# Tuning a minibinder against an Armatimonadota phosphatase

A patch of valine, leucine and alanine offers a binder plenty to cover, but charged side chains and exposed backbone around it complicate the job. Every polar group that gives up water needs something in return. That was the problem posed by this site on a HAD family phosphatase from Armatimonadota, where strands and helices lie side by side.

Target sequence: MHYRLAAIDLDETILAFDGSISERNRVAVLSLQEAGILPVIASGRMHEATVRFADLLNLPGPIISYNGAMIRTRADGALWHHRPIPSYPAARIVEYCETRGLHLNYYLEDHLYVHEPGRWAEFYVRHTGSPIEPIGDLRQLDGRAPTKLILIDEPDRIIGYQGELDPVFSQDLYITRTNPEYLEFMHPHANKGTALAILAARLGIDRSEVLAFGDGANDLPMLQWAGLSIAMGNGRQEVRDVASVVAPPFDRDGFAVAVEGILADGSSGPDRVWLDEGRIG

Starting 66-residue binder: MKFDPNLTPDEFFKKLLRFFIKLRKSKDKLSPEEFRAKKKAFQADLREFAKNYGLSDEDLSFFKDF

A model of the two together, with the target as the first chain:
């Protein structure tokens, strides 16, 4: 069996904590391309924030961004898939935040809008480097369909907001905590697994020919869907339980180790070590 | 098969991964009994490897979904 597509998570899969990519991981991505396996980044980040890593890795192909809510090409910027939050639920989350004076990140057309450059906007910029555009009351965007929303506050308050919002929106939105301070809102069917399936189908690639690499809960859908899935050793237990294989942790180049194992010359490798099939003659 | 005690844990992982991939590919080409026997042999080799390198029971679960 040969592989033709590899979906690769960024954070805690191929990125170090400082956002760098080890030489071994970079060479492993190149080796996938040389083997005829298309490497595709699958990230929770917005598209623009993901493009720079595709540049570092010399990946001209499409990017899965916003945890699967968007598939966009790099060459011409074509939007191959987009699953934004419907405008009515989005407007209700905006109203919830604006009437309470809460900080909300509003992602629209790959731009990040906020009400004001306050404490939580500054906190987010420090952690991500994402450019923000303050525009005042976000209700002026009612009727639009943002790709993602993030409510940012103290961790104990985020738990409370989730408790209030989950019962109201359980059928309209996917609501999740991605950081103690972040309550994220997405389309209920936006995930890396459905995006990977859509991409593979568009490219005429069978599920059995697809690799997926990840570590987090947001990677579960693509790790469950792919023909061979690899969890990083640092991944959550639920992620490790789902994947076909658990590789070494990301801080020991587990991505590269797995790729090297997958691509190794099959004519002489483990057959020599593990082969004990007697031959008559 | 013989384990090579001079291999690093990463080198052993890569060899086990290739064996695992080949074993999964063979599932459609083997009778259920033949596949079960090879799966059992792989698991025995994995346990012997883990014992020789002091790996935990958690490490034995690193290869799933035959």
């Amino acid at each position: 069996m040969h592989y033709r597509l590899a979906a690769i998570d960024l954070d805690e899969t191929i990125l170090a904590f400082d956002g760098s990519i080890s030489e071994r991981n970079r060479v492993a991505v190149l080796s996938l391309q040389e083997a005829g396996i298309l490497p595709v980044i699958a990230s929770g980040r917005m598209h623009e924030a993901t493009v720079r890593f595709a540049d570092l890795l010399n990946l001209p192909g499409p990017i899965i961004s916003y945890n699967g809510a968007m598939i966009r090409t790099r060459a011409d910027g074509a939007l191959w898939h987009h699953r934004p939050i419907p405008s009515y639920p989005a407007a209700r989350i905006v109203e919830y935040c604006e009437t309470r004076g809460l900080h909300l990140n509003y992602y629209l057309e790959d731009h990040l809008y906020v009400h004001e450059p306050g404490r939580w906007a500054e906190f987010y910029v420090r952690h991500t480097g994402s450019p923000i555009e303050p525009i005042g009351d976000l209700r002026q965007l009612d009727g639009r369909a943002p790709t993602k929303l993030i409510l940012i506050d103290e961790p104990d308050r985020i738990i409370g907001y989730q408790g209030e919002l989950d019962p109201v929106f359980s059928q309209d939105l996917y609501i999740t905590r991605t950081n103690p301070e972040y309550l994220e809102f997405m389309h209920p069917h936006a995930n890396k697994g459905t995006a990977l399936a859509i991409l593979a189908a568009r490219l005429g690639i069978d599920r059995s020919e697809v690799l997926a690499f990840g570590d987090g809960a947001n990677d579960l859908p693509m790790l469950q869907w792919a023909g061979l899935s690899i969890a990083m050793g640092n991944g959550r237990q639920e992620v490790r339980d789902v994947a076909s294989v658990v590789a070494p942790p990301f801080d020991r180049d587990g991505f590269a180790v797995a790729v090297e194992g997958i691509l190794a010359d099959g004519s002489s490798g483990p057959d020599r070590v593990w082969l004990d099939e007697g031959r008559i003659g | 098969m013989k384990f090579d005690p001079n291999l690093t844990p990463d080198e052993f992982f890569k060899k086990l991964l290739r064996f695992f991939i080949k074993l999964r590919k063979s599932k459609d080409k083997l009778s259920p009994e033949e596949f079960r026997a090879k799966k059992k042999a792989f698991q025995a080799d994995l346990r012997e490897f883990a014992k020789n390198y002091g790996l935990s029971d958690e490490d034995l679960s690193f290869f799933k979904d035959f």

The binder laid its first helix across the site and ran its C-terminal tail along a target strand. All structures and changes in binding here came from computation, and none was checked by experiment. Each mutant was made from the running best and compared with it.

## 1. F19Y

Phe19, in the binder's first helix, rested against the target's Trp274. With a hydroxyl added to the ring, predicted binding was unchanged, and the edit was not kept. Tyr19 touched target Leu275 instead, while binder Lys22 lost its salt bridge to target Asp271. Neither contact seemed essential.

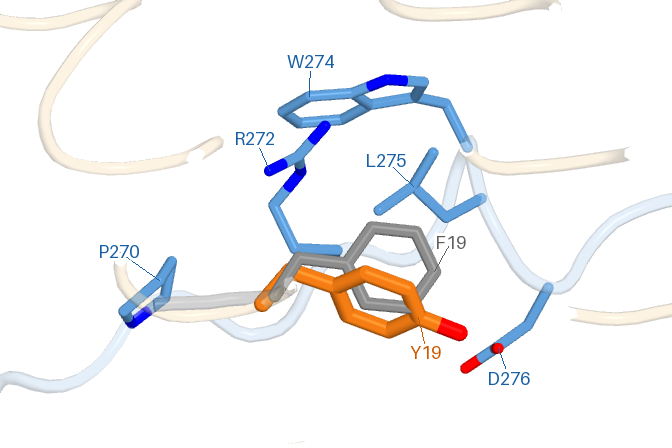
F19Y near target Trp274 and Leu275, with the old side chain in gray, the new one in orange and target residues in blue. Dashes in these pictures mark polar contacts in a single prediction; the discussion ignores those that don't recur across predictions.

## 2. K64Q

In the binder's tail, Lys64 touched target Asp241 and hydrogen-bonded to the backbone of Arg240, while its own backbone paired with that of Ser244. The mutant ranked about the same and was set aside. Gln64 preserved all these contacts, suggesting that the positive charge was dispensable, although binder Glu58 lost a salt bridge to target Arg240.

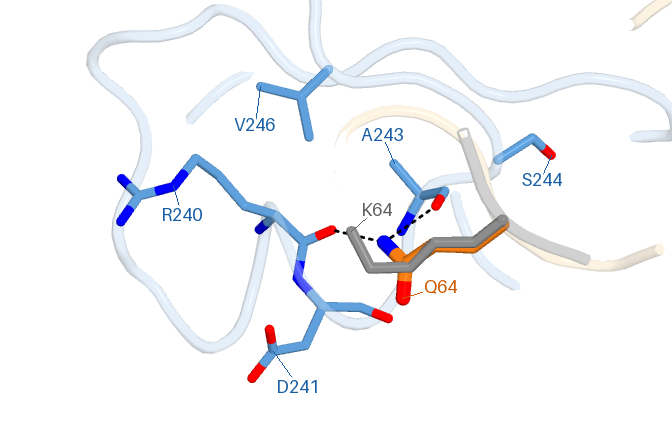
K64Q beside target Arg240, Asp241 and Ser244.

## 3. K15R

Lys15, in the binder's first helix, leaned on target Trp274. Arginine made no real difference to the modelled interaction, so lysine stayed. Arg15 formed a salt bridge with target Asp271 in place of the tryptophan contact, apparently an even trade.

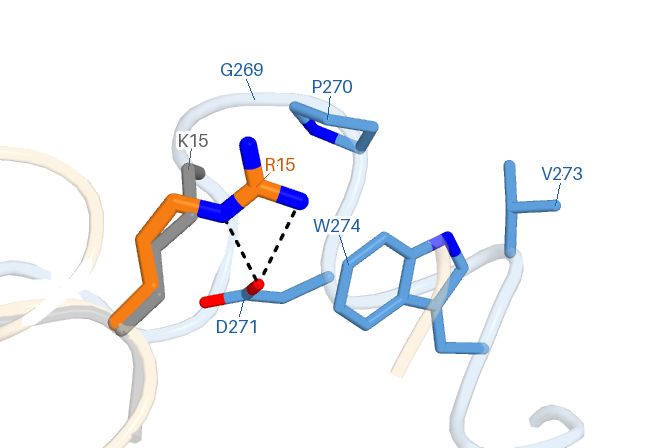
K15R with target Asp271 and Trp274.

## 4. R18M

Arg18 reached from the binder's first helix to target Gly261, Ala264 and Pro270. Methionine brought a large predicted loss and was rejected. The mutant could not be placed reliably on the target, leaving no new contacts to interpret. Methionine is long and flexible too, so the missing feature may have been arginine's charged, hydrogen-bonding tip.

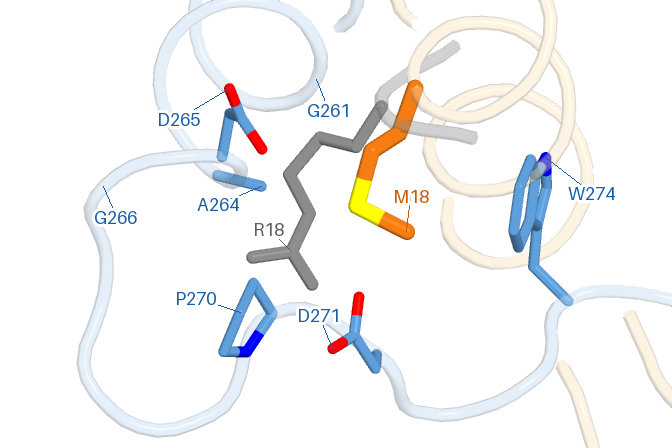
R18M near target Gly261, Ala264 and Pro270.

## 5. D10N

Early in the first helix, binder Asp10 formed a salt bridge with target Arg24 and touched Val257. The asparagine mutant ranked far worse and was dropped. Its position on the target was uncertain. Because asparagine has nearly the same shape as aspartate, the likeliest cause was loss of the negative charge facing the arginine.

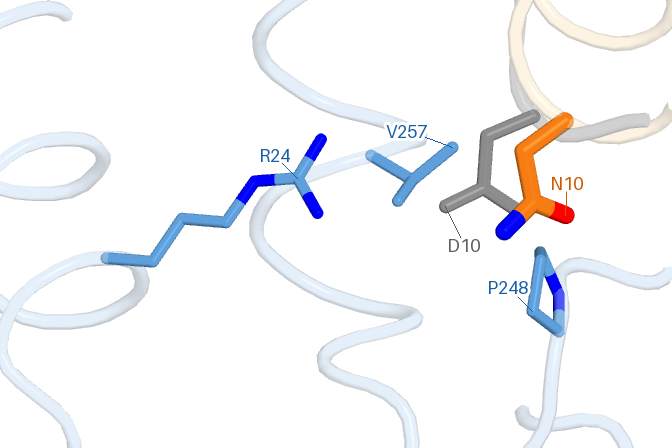
D10N laid onto the earlier design's pose, with target Arg24, Pro248 and Val257.

## 6. K14Q

A turn further along, binder Lys14 lay against target Val257 and Gly261 and made a salt bridge with Glu260, but also sat near the positive Arg24. Predicted binding improved with glutamine, and this mutant became the running best. Gln14 kept the Val257 and Gly261 contacts and hydrogen-bonded to both Glu260 and the Val257 backbone. Between opposite charges, a neutral amide could probably engage the glutamate without repelling the arginine.

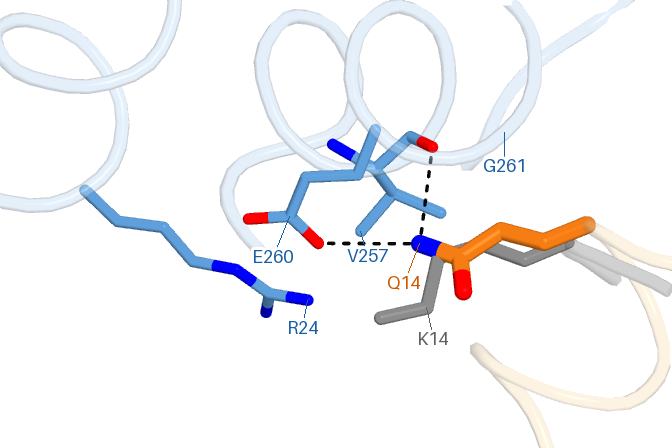
K14Q among target Arg24, Val257, Glu260 and Gly261.

## 7. P9F and D45N

Pro9, in the binder's first helix, had no consistent target contact. Asp45, in the second, formed a salt bridge with target Arg279 in the running best. Together the edits gave a predicted gain, and both were carried forward.

Phe9 only grazed target Pro248 and Arg252, and Asn45 brushed Trp274 and Leu275, with the salt bridge gone. Binder Lys64 also settled against target Ser244. These light contacts did not clearly explain the gain, and neither edit could be credited alone.

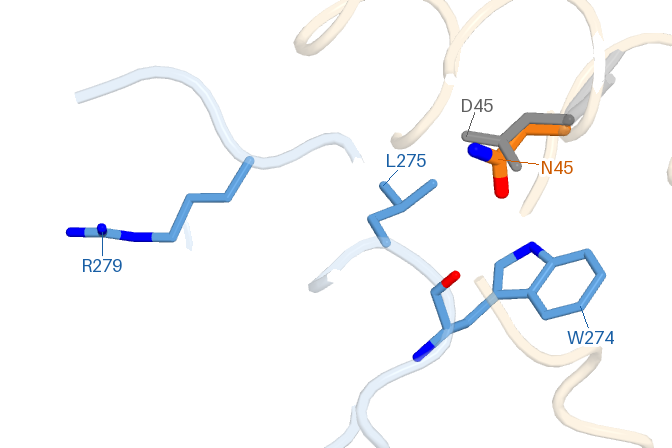
D45N near target Trp274, Leu275 and Arg279.

## 8. I21D

Ile21, in the binder's first helix, nestled against target Leu228 and Ile262. Aspartate was expected to reduce affinity sharply and was not kept. No dependable binding arrangement emerged. A carboxylate here would probably have had to shed water with only hydrocarbon neighbors to compensate.

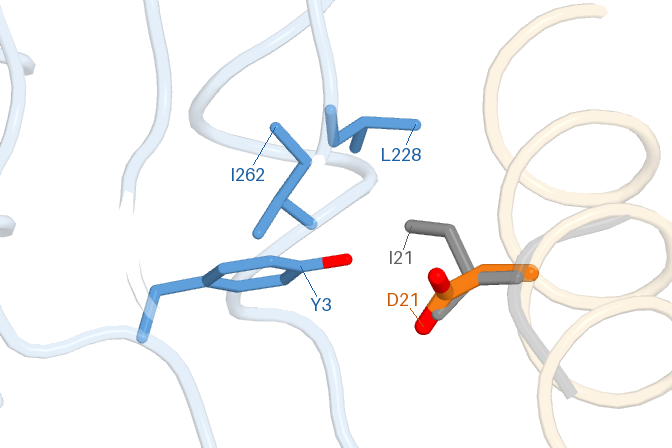
I21D superimposed on the earlier design's pose, with target Tyr3, Leu228 and Ile262.

## 9. K2L and F13L

Lys2, in the binder's N-terminal loop, touched target Trp274. Phe13, in the first helix, covered target Val245, Val246, Ala247, Pro248 and Val257. The double mutant ranked far worse and was discarded. It had no convincing placement on the target. Leucine may have been too small to replace the broad ring, but the effect of K2L could not be separated out.

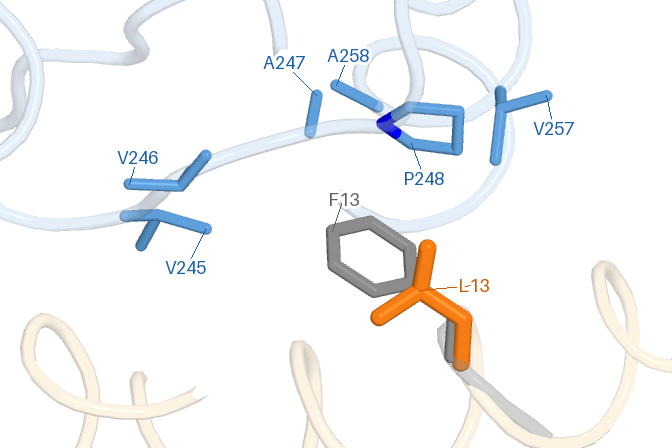
F13L overlaid on the earlier design's pose, with target Val245 through Pro248, Val257 and Ala258.

## 10. L23K

Leu23, in the binder's first helix, made no lasting contact with the target. With lysine, the modelled interaction got much weaker, so leucine stayed.

Lys23 had no regular target partner either, but the binder shifted. Its Phe9, Phe13 and Phe42 picked up contacts, while the tail lost its backbone hydrogen bonds to target Val246 and Ser244 and its Phe63 contact with Val245. Leu23 may have supported the binder's own fold, keeping helix and tail in position together.

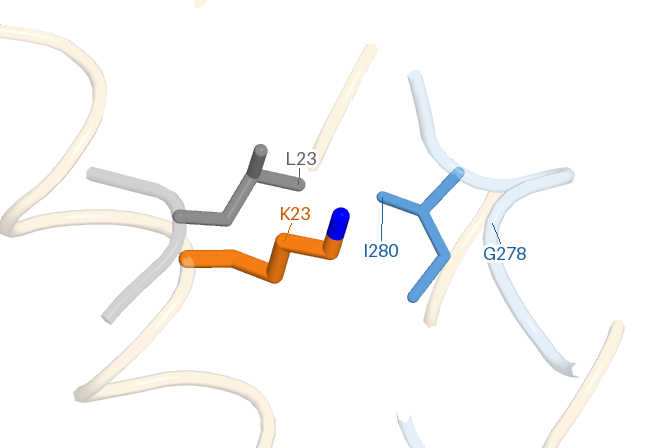
L23K with target Gly278 and Ile280.

## 11. R18M

In the running best, binder Arg18 now hydrogen-bonded to the backbone of target Gly261 and Ala264 and also touched Asp265. Methionine in this background reduced predicted binding and was again rejected, though the loss was smaller than in mutant 4. Met18 retained only the Ala264 contact, and binder Lys64 lost its packing against target Ser244. Methionine cannot donate side-chain hydrogen bonds, so both results were consistent with a role for arginine's polar tip.

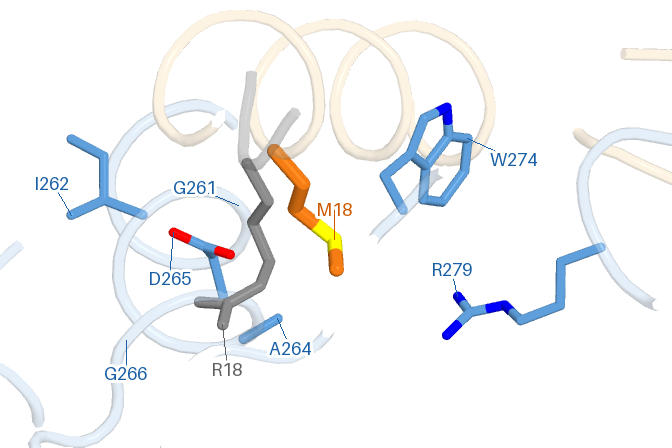
R18M beside target Gly261, Ala264 and Asp265.

## 12. S26A

Ser26, late in the binder's first helix, had no steady partner on the target. Alanine left the ranking about level and was not adopted. The binder shifted and Ala26 met target Trp274, while binder Arg18 and Lys64 gave up some packing. The changes may have cancelled out.

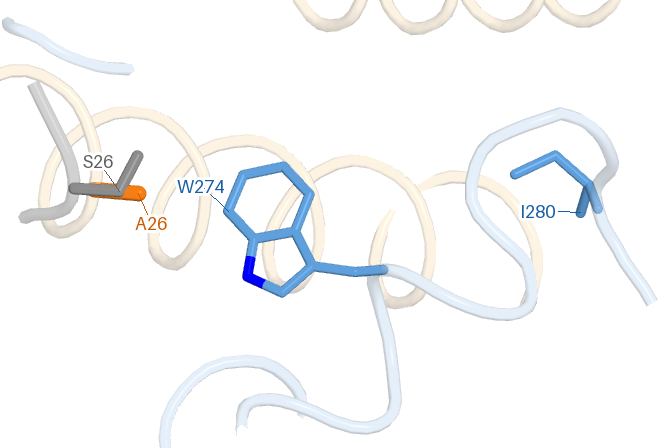
S26A with target Trp274 and Ile280.

## 13. A41E

Ala41, in the binder's second helix, lightly touched target Glu277 and Gly278. The glutamate mutant ranked better and became the running best. Glu41 sat close to target Glu277, a pairing of like charges that would ordinarily be unfavorable. The contacts therefore did not explain the predicted gain.

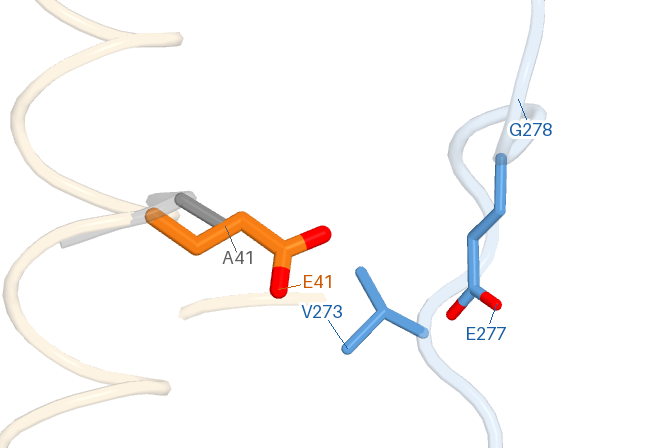
A41E near target Val273, Glu277 and Gly278.

## 14. E48K

Glu48, also in the binder's second helix, had no persistent target contact. Reversing its charge left predicted binding essentially unchanged, and the edit was not kept. Lys48 found no partner either, and was probably too far from the target for its charge to matter.

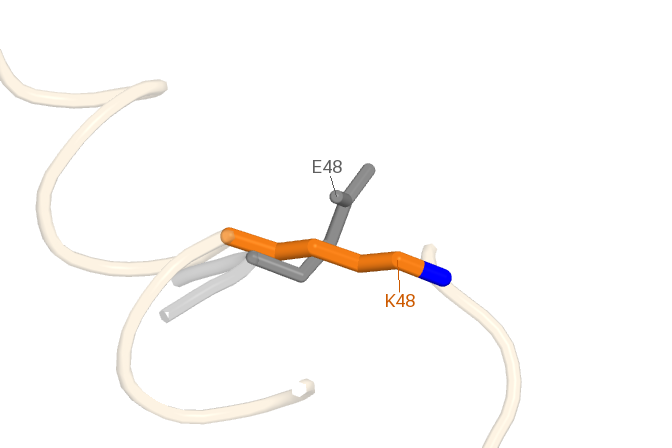
E48K, with no target residue close enough to be drawn.

## 15. K25A

Lys25, in the binder's first helix, just reached the target's Met1. Trimming it to alanine gave neither a clear predicted gain nor a loss, so the running best stood. Ala25 still grazed that methionine, although binder Arg24 lost contact with target Leu228. The long lysine side chain appeared to contribute little.

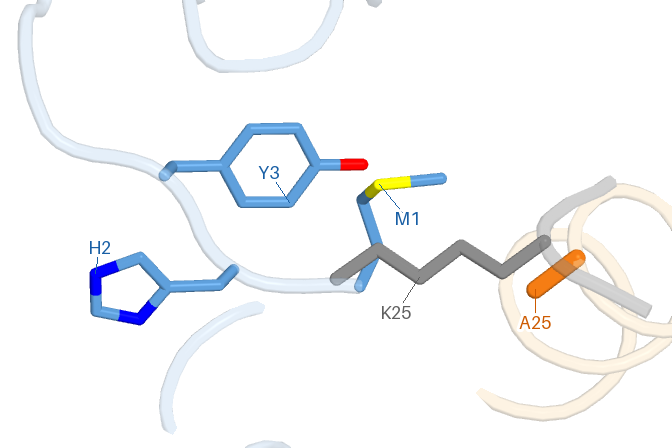
K25A beside target Met1, His2 and Tyr3.

## What this target wants from a binder

The best design overall was mutant 13, carrying P9F, K14Q, A41E and D45N. It ranked far better than the start, and its interface was predicted with confidence.

Final binder: MKFDPNLTFDEFFQKLLRFFIKLRKSKDKLSPEEFRAKKKEFQANLREFAKNYGLSDEDLSFFKDF

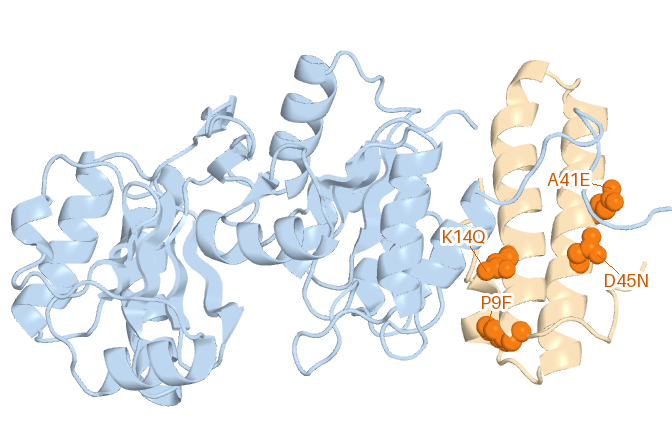
The final complex, with the target in pale blue, the binder in pale orange and the side chains that differ from the start as orange spheres.

The predictions favored a nonpolar stripe along the first helix. Binder Phe13, Leu17 and Phe20 covered the surface around target Val245, and Ile21 met Leu228 and Ile262. In the tail, binder Phe62 and Lys64 paired their backbones with target Val246 and Ser244, while Phe63 rested on Val245. Of these nonpolar residues, only Ile21 was edited alone.

Around that stripe, the models preferred specific polar groups: a negative charge at binder position 10 for target Arg24, a neutral amide at 14 between that arginine and Glu260, and arginine over methionine at 18 near target Gly261 and Ala264. Binder positions 15, 19, 25, 26, 48 and 64 tolerated the substitutions tried. Glu41 and the Phe9/Asn45 pair were favored without a clear structural reason.

The predictions argued against neutralizing binder Asp10, putting an acid at 21, combining K2L with F13L, or replacing Leu23 with lysine, even though that leucine made no steady contact with the target.